Researcher: How does the starting antibody Fv sit on its target, a DUF982 domain-containing protein from the Rhizobium/Agrobacterium group?

Target: MPDIIWDIPLTITSDEGPYTINGPKEALHYLENNWPVDCGPLCEAAKVACTAALQPGEEIEESRGAFVRAAIEAENPVLAP

Starting design: VH: QVQLLESGAELARPGASVKLSCKASGYTFTSHYMQWVRQRPGQGLEWIGAISPRSGNTRYSQKFKGKATLTADTSSSTASMQLSSLASEDSAVYYCARFAPAMDYWGQGTSVTVSS VL: DIQMTQSPSSLSASLGGKVTITCKANQDIVRVLAWYQHKPGKGPRLLIYYAKRLHSGISSRFSGSGSGRDYSFSISNLEPEDAATYYCLQAQGYPFTFGGGTKLEIK

In silico complex, binder last:
Amino acid sequence: MPDIIWDIPLTITSDEGPYTINGPKEALHYLENNWPVDCGPLCEAAKVACTAALQPGEEIEESRGAFVRAAIEAENPVLAP
Amino acid sequence: QVQLLESGAELARPGASVKLSCKASGYTFTSHYMQWVRQRPGQGLEWIGAISPRSGNTRYSQKFKGKATLTADTSSSTASMQLSSLASEDSAVYYCARFAPAMDYWGQGTSVTVSS
Amino acid sequence: DIQMTQSPSSLSASLGGKVTITCKANQDIVRVLAWYQHKPGKGPRLLIYYAKRLHSGISSRFSGSGSGRDYSFSISNLEPEDAATYYCLQAQGYPFTFGGGTKLEIK
């Protein structure tokens, strides 16, 4: 099965340098395991959107926007190429 | 079982301040933002603001900046809202609610009545 | 700010019937919308989140749908306990905003 990815990836800044997130699976992992602060409402929404994006027939690109808004909430905005 | 227990009803005079509390139990208090919502008599629900209990970071609806001050005490698992410079317009029922991944648990509401 | 227009503001329906309530946002909220039931003297109760997902313990008589700016909420097989005021809430971005509410009466 091909990986579910976004049309354009995101880069988030970490203490160890830039980290590229290519799709909802990697984004969900980062939200669950690497998030720099406690999970606020936009972080919670991003988890829901990323989980939904992994199901057949669901909107994949909605999860990308949700991740961006979660990162802004965490005061760690992402960069797009 | 998640529970949010709000403090009792408040009767205040114009110009006074009150502090409402919301004690959380049944979950890790620092894991989820706490929301505050009000309902004036005959009106709908209004979002006041939110607080991260871990960091203390707050967000406010523009309408409530300068009126409401949100705090959280992790040692007692209690979120609080202070309402200052009370006026009759501030008479309402005030709710706290946990957000995970929506406002899934709410307090029972605290009535605030401001009368001269 | 995202504004939510909820309609109708009130409605009356018969036991066993079906009602539908709508919320329209002034910008795309990407399905980050929840539906709440509110009865006097109690805190609101979450019914549906992310537009269509039933909250744990909520009857499948409640349903939600929609995307973009346009969202719908329905109650089928109406029961007396469904008399309440219903609200949508967007949480796609700060500040969070509620719809104006819909008061449902059961005849």
């Amino acid at each position: 099965m091909p990986d579910i990815i976004w049309d354009i990836p995101l880069t988030i800044t970490s203490d160890e340098g830039p980290y590229t997130i290519n799709g909802p699976k990697e984004a969900l992992h980062y939200l669950e395991n690497n998030w720099p602060v406690d999970c606020g409402p936009l972080c919670e929404a991003a988890k829901v959107a990323c989980t939904a994006a992994l199901q057949p027939g669901e909107e994949i690109e909605e999860s990308r926007g949700a991740f961006v808004r979660a990162a802004i909430e965490a005061e760690n905005p992402v960069l797009a190429p | 079982q998640v529970q949010l227990l709000e403090s009792g009803a408040e009767l205040a005079r114009p110009g006074a301040s009150v502090k409402l509390s919301c004690k959380a139990s049944g979950y890790t208090f620092t894991s989820h933002y706490m929301q505050w919502v009000r309902q004036r008599p005959g009106q709908g629900l209004e979002w006041i603001g939110a607080i991260s209990p871990r960091s203390g970071n707050t967000r406010y609806s523009q309408k409530f900046k300068g009126k409401a001050t949100l705090t959280a005490d992790t040692s007692s698992s209690t979120a609080s809202m202070q309402l200052s410079s009370l006026a009759s317009e501030d008479s309402a029922v005030y709710y706290c609610a946990r957000f995970a991944p929506a406002m899934d648990y709410w307090g029972q509401g605290t009535s605030v009545t401001v009368s001269s | 700010d995202i504004q939510m227009t909820q309609s109708p503001s009130s409605l009356s329906a018969s036991l066993g019937g079906k009602v539908t309530i709508t919320c329209k946002a002034n910008q795309d909220i990407v399905r980050v919308l929840a539906w709440y039931q509110h009865k006097p003297g109690k805190g609101p109760r979450l019914l549906i989140y992310y537009a269509k997902r039933l909250h744990s313990g909520i009857s499948s008589r409640f349903s939600g749908s929609g995307s973009g700016r346009d969202y719908s909420f329905s109650i089928s097989n109406l029961e007396p306990e469904d008399a309440a005021t219903y609200y949508c809430l967007q949480a796609q971005g700060y500040p969070f905003t509620f719809g104006g509410g819909t008061k449902l009466e059961i005849k």

Modeller: The heavy chain meets the target's Asp38 loop and the start of the following helix. The light chain lies along that helix and reaches Glu58, Glu62 and Arg69. Numbering is sequential along each chain. Every structure and effect here is computed, not measured.

Researcher: Take heavy-chain F99M/P101S with light-chain Y50E. In CDR-H3, Phe99 touches target Pro41 and Glu44, and Pro101 touches Glu44 and Val48. In CDR-L2, Tyr50 covers Val48 and Ala49 and hydrogen-bonds to Glu62. How does predicted affinity change?

Modeller: It falls sharply, and no reliable pose emerges. Losing Tyr50's ring and placing an acid near Glu62 may hurt, but the replacements can't be separated.

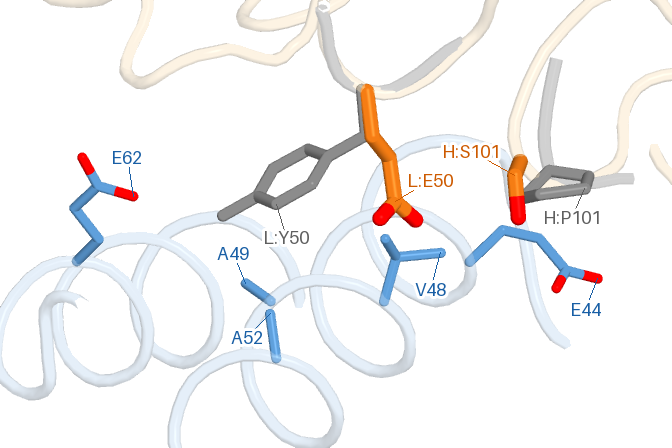
Light-chain Y50E and heavy-chain P101S overlaid near target Glu44, Val48 and Glu62, with old side chains gray, new ones orange and target residues blue. Dashes in these pictures mark polar contacts in a single prediction; some don't hold up in repeat predictions, and the text doesn't count them.

Researcher: Does heavy-chain P101G with light-chain V30Y/Q92F at least match the parent sequence? Val30 in CDR-L1 touches target Glu62, while Gln92 in CDR-L3 rests against Arg69 and bonds to it through the backbone.

Modeller: No, it is predicted to fall far short. Its placement is uncertain, so contacts can't explain why.

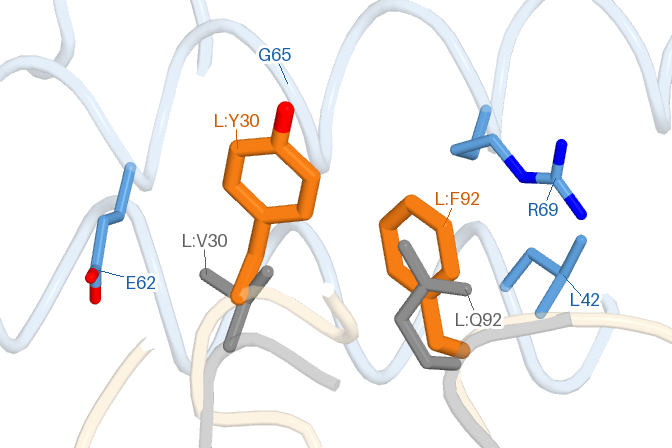
Light-chain V30Y/Q92F near target Leu42, Glu62 and Arg69.

Researcher: Heavy-chain Ser52 and Arg59, in CDR-H2, hydrogen-bond to target Asp38 and the Glu73 backbone respectively. Light-chain Phe96 touches Pro41 and Leu42. Does heavy-chain S52N/R59K with light-chain F96M raise binding?

Modeller: It lowers predicted binding greatly, leaving no dependable pose. These similar side chains may still differ too much in reach or shape.

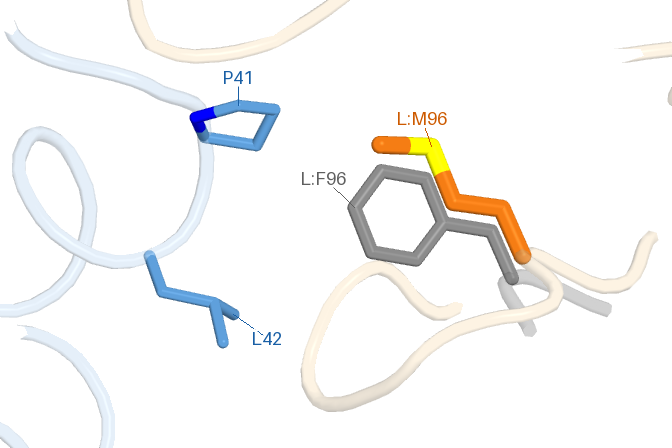
Light-chain F96M beside target Pro41 and Leu42.

Researcher: Briefly, heavy-chain P101A with light-chain V30F/Q92F, at the positions facing target Glu44 and Val48, Glu62, and Arg69?

Modeller: Predicted binding is badly impaired, with no settled placement. Both candidates with a ring at light-chain 30 fare poorly, though both also share Q92F and lose Pro101.

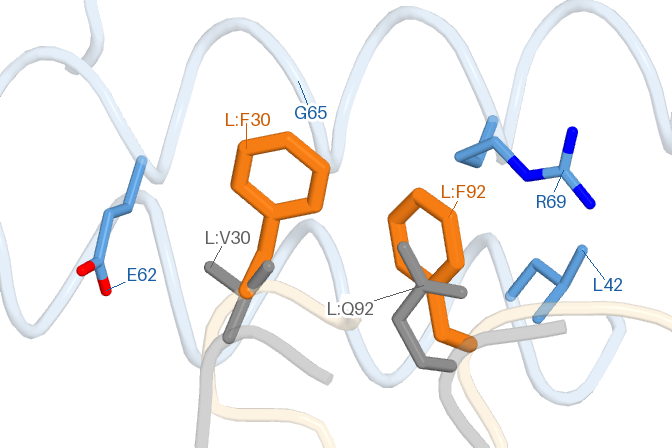
Light-chain V30F/Q92F near target Leu42, Glu62 and Arg69.

Researcher: Describe heavy-chain P101G alone, which removes the ring lying against target Glu44 and Val48.

Modeller: Predicted affinity holds about steady, so the parent sequence stays. Gly101's backbone hydrogen-bonds to Glu44, but heavy-chain His32 loses its bond there, and contacts with target Cys39 and Ala49 go. Gain and loss may cancel.

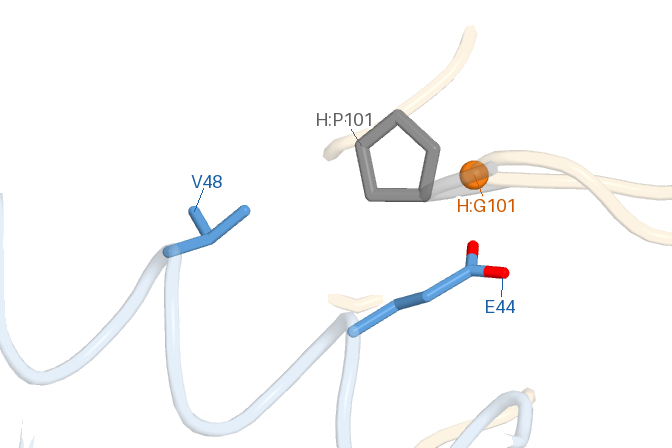
Heavy-chain P101G beside target Glu44 and Val48.

Researcher: Does heavy-chain F99L with light-chain R53Y/Q92F equal the parent sequence? Phe99 meets target Pro41 and Glu44, Gln92 meets Arg69, and Arg53 in CDR-L2 only grazes Val48 and Ala52.

Modeller: It far surpasses it in predicted affinity and becomes the parent sequence. Leu99 keeps both contacts, and Phe92 turns to target Leu42. Tyr53 lies against Val48 and Ala52 and hydrogen-bonds to Glu58. The heavy chain gains contact with Val37 and Asp38, though its Arg59 bond to Glu73 goes. Better cover of nonpolar surface probably helps, but this candidate can't apportion the credit.

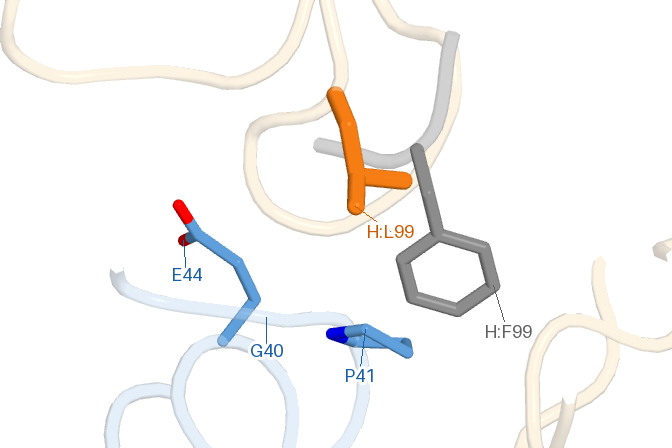
Heavy-chain F99L beside target Gly40, Pro41 and Glu44.

Researcher: Heavy-chain Leu99 now sits against target Pro41 and Glu44. Say whether L99W raises binding.

Modeller: It doesn't; predicted binding drops steeply. Trp99 keeps those contacts and adds a hydrogen bond to Pro41's backbone, but the pose shifts, costing the heavy-chain His32 bond to Glu44 and some contact with Asp38. The indole is probably too bulky.

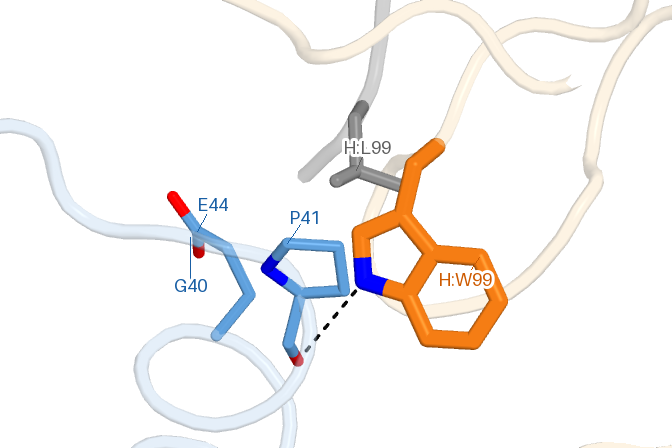
Heavy-chain L99W beside target Gly40, Pro41 and Glu44.

Researcher: And light-chain Y50N? Tyr50 now spans target Ala45, Val48, Ala49 and Glu62, hydrogen-bonding to the last.

Modeller: It severely impairs predicted binding and yields no trustworthy pose. Asparagine can donate a hydrogen bond but, like glutamate earlier, presumably can't cover that nonpolar helix face.

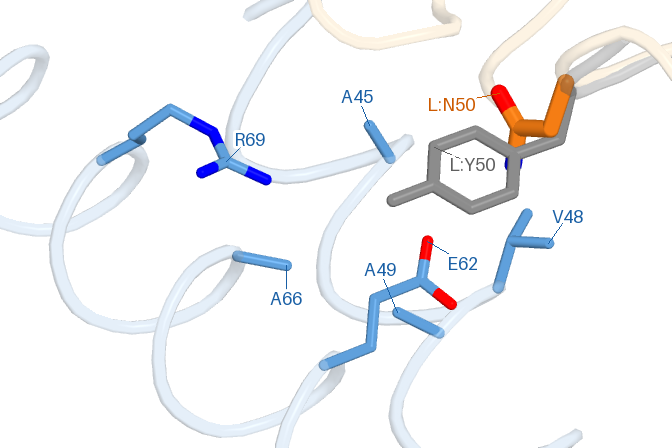
Light-chain Y50N overlaid on the parent pose near target Ala45, Val48, Ala49 and Glu62.

Researcher: Heavy-chain Arg54 forms a salt bridge with target Asp38, touches Val37 and bonds to its backbone. Heavy-chain Leu99 and light-chain Phe96 both touch Pro41. What follows from heavy-chain R54N/L99T with light-chain F96Y?

Modeller: Predicted affinity plunges, and the placement is unresolved. Losing the charge pair and adding hydroxyls beside Pro41 could each contribute.

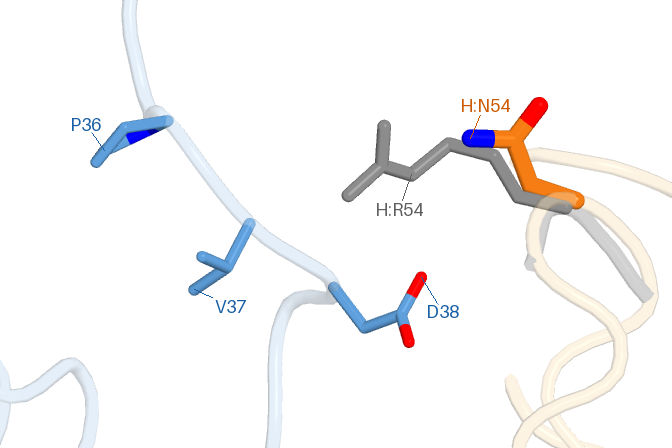
Heavy-chain R54N overlaid on the parent pose near target Pro36, Val37 and Asp38.

Researcher: Does heavy-chain P101I, again opposite target Glu44 and Val48, keep up with the parent sequence?

Modeller: No, its predicted binding is far weaker, with no credible pose. A branched side chain may not fit so close to the helix.

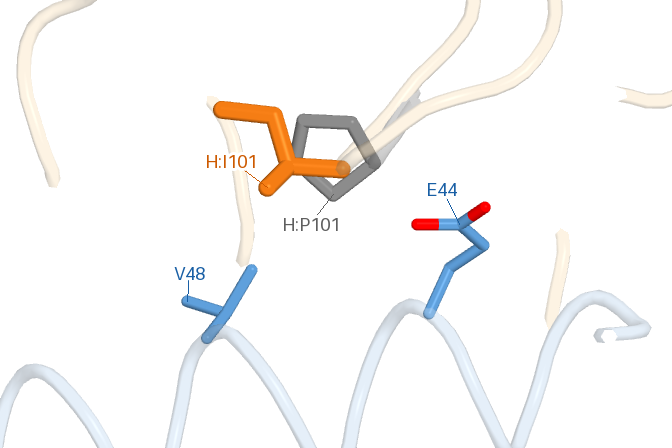
Heavy-chain P101I overlaid on the parent pose near target Glu44 and Val48.

Researcher: Does heavy-chain S31A/Y33I/S52H raise binding? In CDR-H1, Ser31 brushes target Glu44, and Tyr33 lies along Asp38, Cys39 and Gly40. Ser52 hydrogen-bonds to Asp38.

Modeller: No, predicted binding declines. The pose shifts: Ala31 bonds to Asp38 backbone to backbone, Ile33 just reaches Glu73, and His52 bonds to Glu75. These contacts apparently don't make up for losing heavy-chain Arg54's salt bridge and Tyr33's hold on the loop.

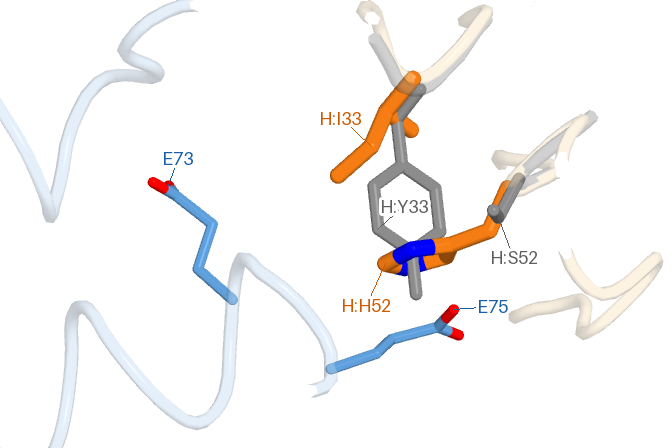
Heavy-chain Y33I/S52H near target Glu73 and Glu75, with the old binder overlaid on the new pose.

Researcher: Briefly, heavy-chain S55T/L99F with light-chain Y53W? Ser55 bonds to target Asp38, Leu99 touches Pro41 and Glu44, and Tyr53 covers Val48 and Ala52 while bonding to Glu58.

Modeller: Predicted binding suffers greatly. Thr55 and Phe99 preserve the old contacts. Trp53 touches Ala52 and Glu58 but gives up Val48 and the hydrogen bond, and heavy-chain Asn57 loses its bond to Asp38. Those losses may matter, though no replacement is isolated.

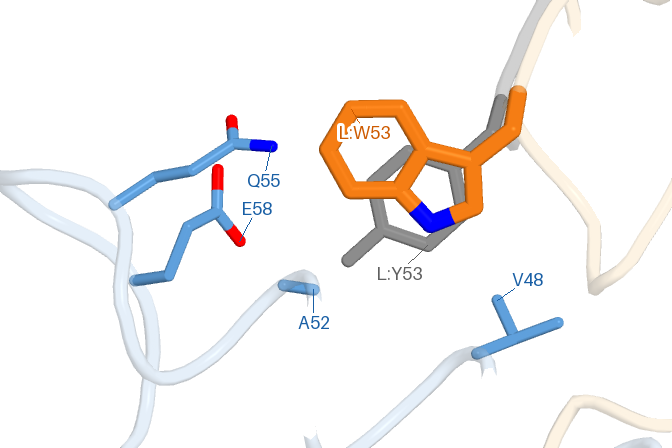
Light-chain Y53W beside target Val48, Ala52 and Glu58.

Researcher: Describe light-chain Y53R alone, restoring arginine where tyrosine meets target Val48, Ala52 and Glu58.

Modeller: Predicted affinity falls a long way. Arg53 forms a salt bridge with Glu58, but the nonpolar contacts go, as does the heavy-chain Asn57 bond to Asp38. Tyrosine therefore matters in this parent sequence, probably because it both covers the helix and bonds to Glu58.

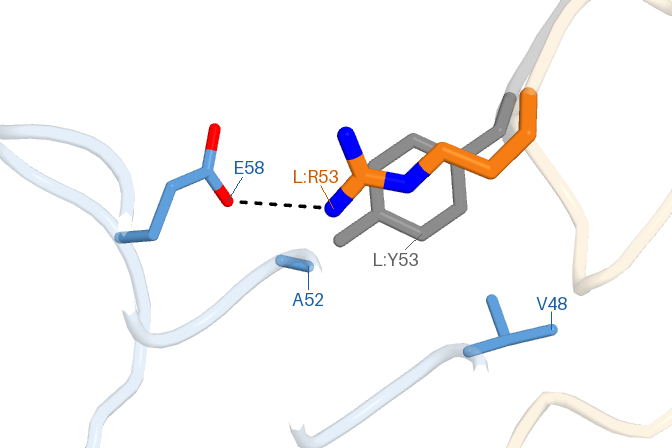
Light-chain Y53R beside target Val48, Ala52 and Glu58.

Researcher: Pro101 still touches target Glu44 and Val48. Does heavy-chain P101G at least match the present parent sequence?

Modeller: Yes, it exceeds it in predicted affinity and is carried forward. Gly101's backbone again hydrogen-bonds to Glu44, plausibly through the amide hydrogen that proline lacks. This time no contacts are lost elsewhere, which may explain the different result.

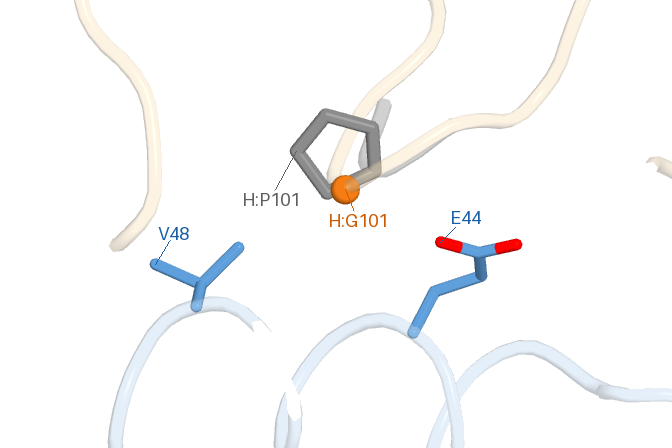
Heavy-chain P101G beside target Glu44 and Val48.

Researcher: Does heavy-chain G101D raise binding, given Gly101's backbone bond to target Glu44?

Modeller: It lowers predicted binding drastically, and no firm pose remains. Aspartate probably crowds the space, as isoleucine may, and also sets a negative charge beside Glu44.

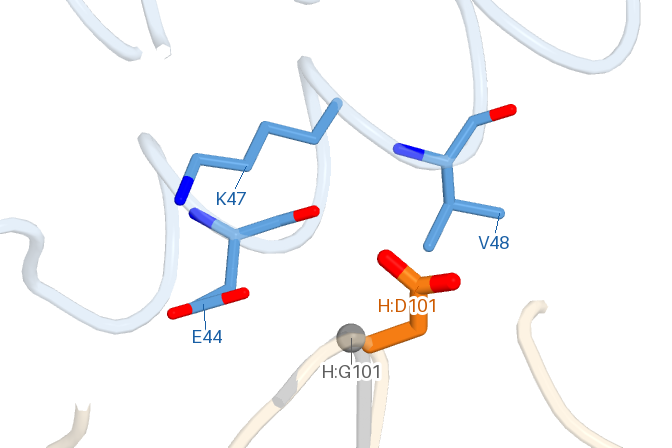
Heavy-chain G101D overlaid on the parent pose near target Glu44, Lys47 and Val48.

Researcher: Which design is best overall?

Modeller: The one with heavy-chain F99L/P101G and light-chain R53Y/Q92F. Its interface is confidently modelled, and its predicted binding is far better than the starting design's.

Final design: VH: QVQLLESGAELARPGASVKLSCKASGYTFTSHYMQWVRQRPGQGLEWIGAISPRSGNTRYSQKFKGKATLTADTSSSTASMQLSSLASEDSAVYYCARLAGAMDYWGQGTSVTVSS VL: DIQMTQSPSSLSASLGGKVTITCKANQDIVRVLAWYQHKPGKGPRLLIYYAKYLHSGISSRFSGSGSGRDYSFSISNLEPEDAATYYCLQAFGYPFTFGGGTKLEIK

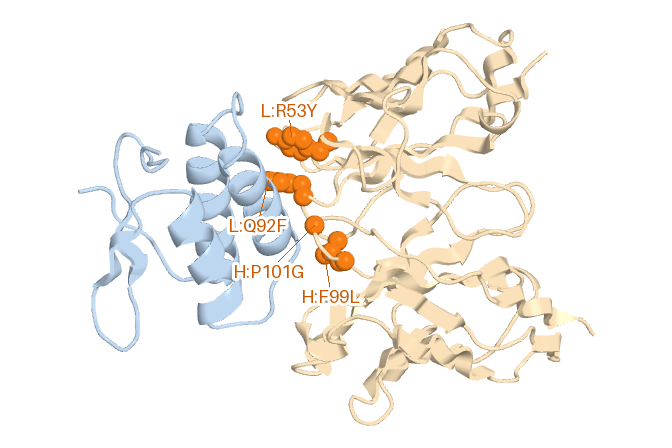
The whole final complex, with the target pale blue, the binder pale orange and side chains that differ from the start as orange spheres.

Researcher: What does this target want from a binder?

Modeller: The predictions favor light-chain tyrosines at 50 and 53, covering the surface around target Val48 while bonding to Glu62 and Glu58. Light-chain Arg31 and Lys52 add salt bridges to those acids. Near target Pro41 and Glu44, they favor leucine at heavy-chain 99 and glycine at 101, with His32 supplying another bond.

Target Asp38 is held by heavy-chain Ser52, Arg54, Ser55 and Asn57, with Tyr33 alongside, while light-chain Phe92 and Phe96 cover Leu42 and Pro41. None of these binder residues is tested alone, so their individual value is less certain.

The predictions disfavor tryptophan at heavy-chain 99, branched or acidic side chains at 101, and trading either light-chain tyrosine for a polar residue without a ring, even one that gains a salt bridge.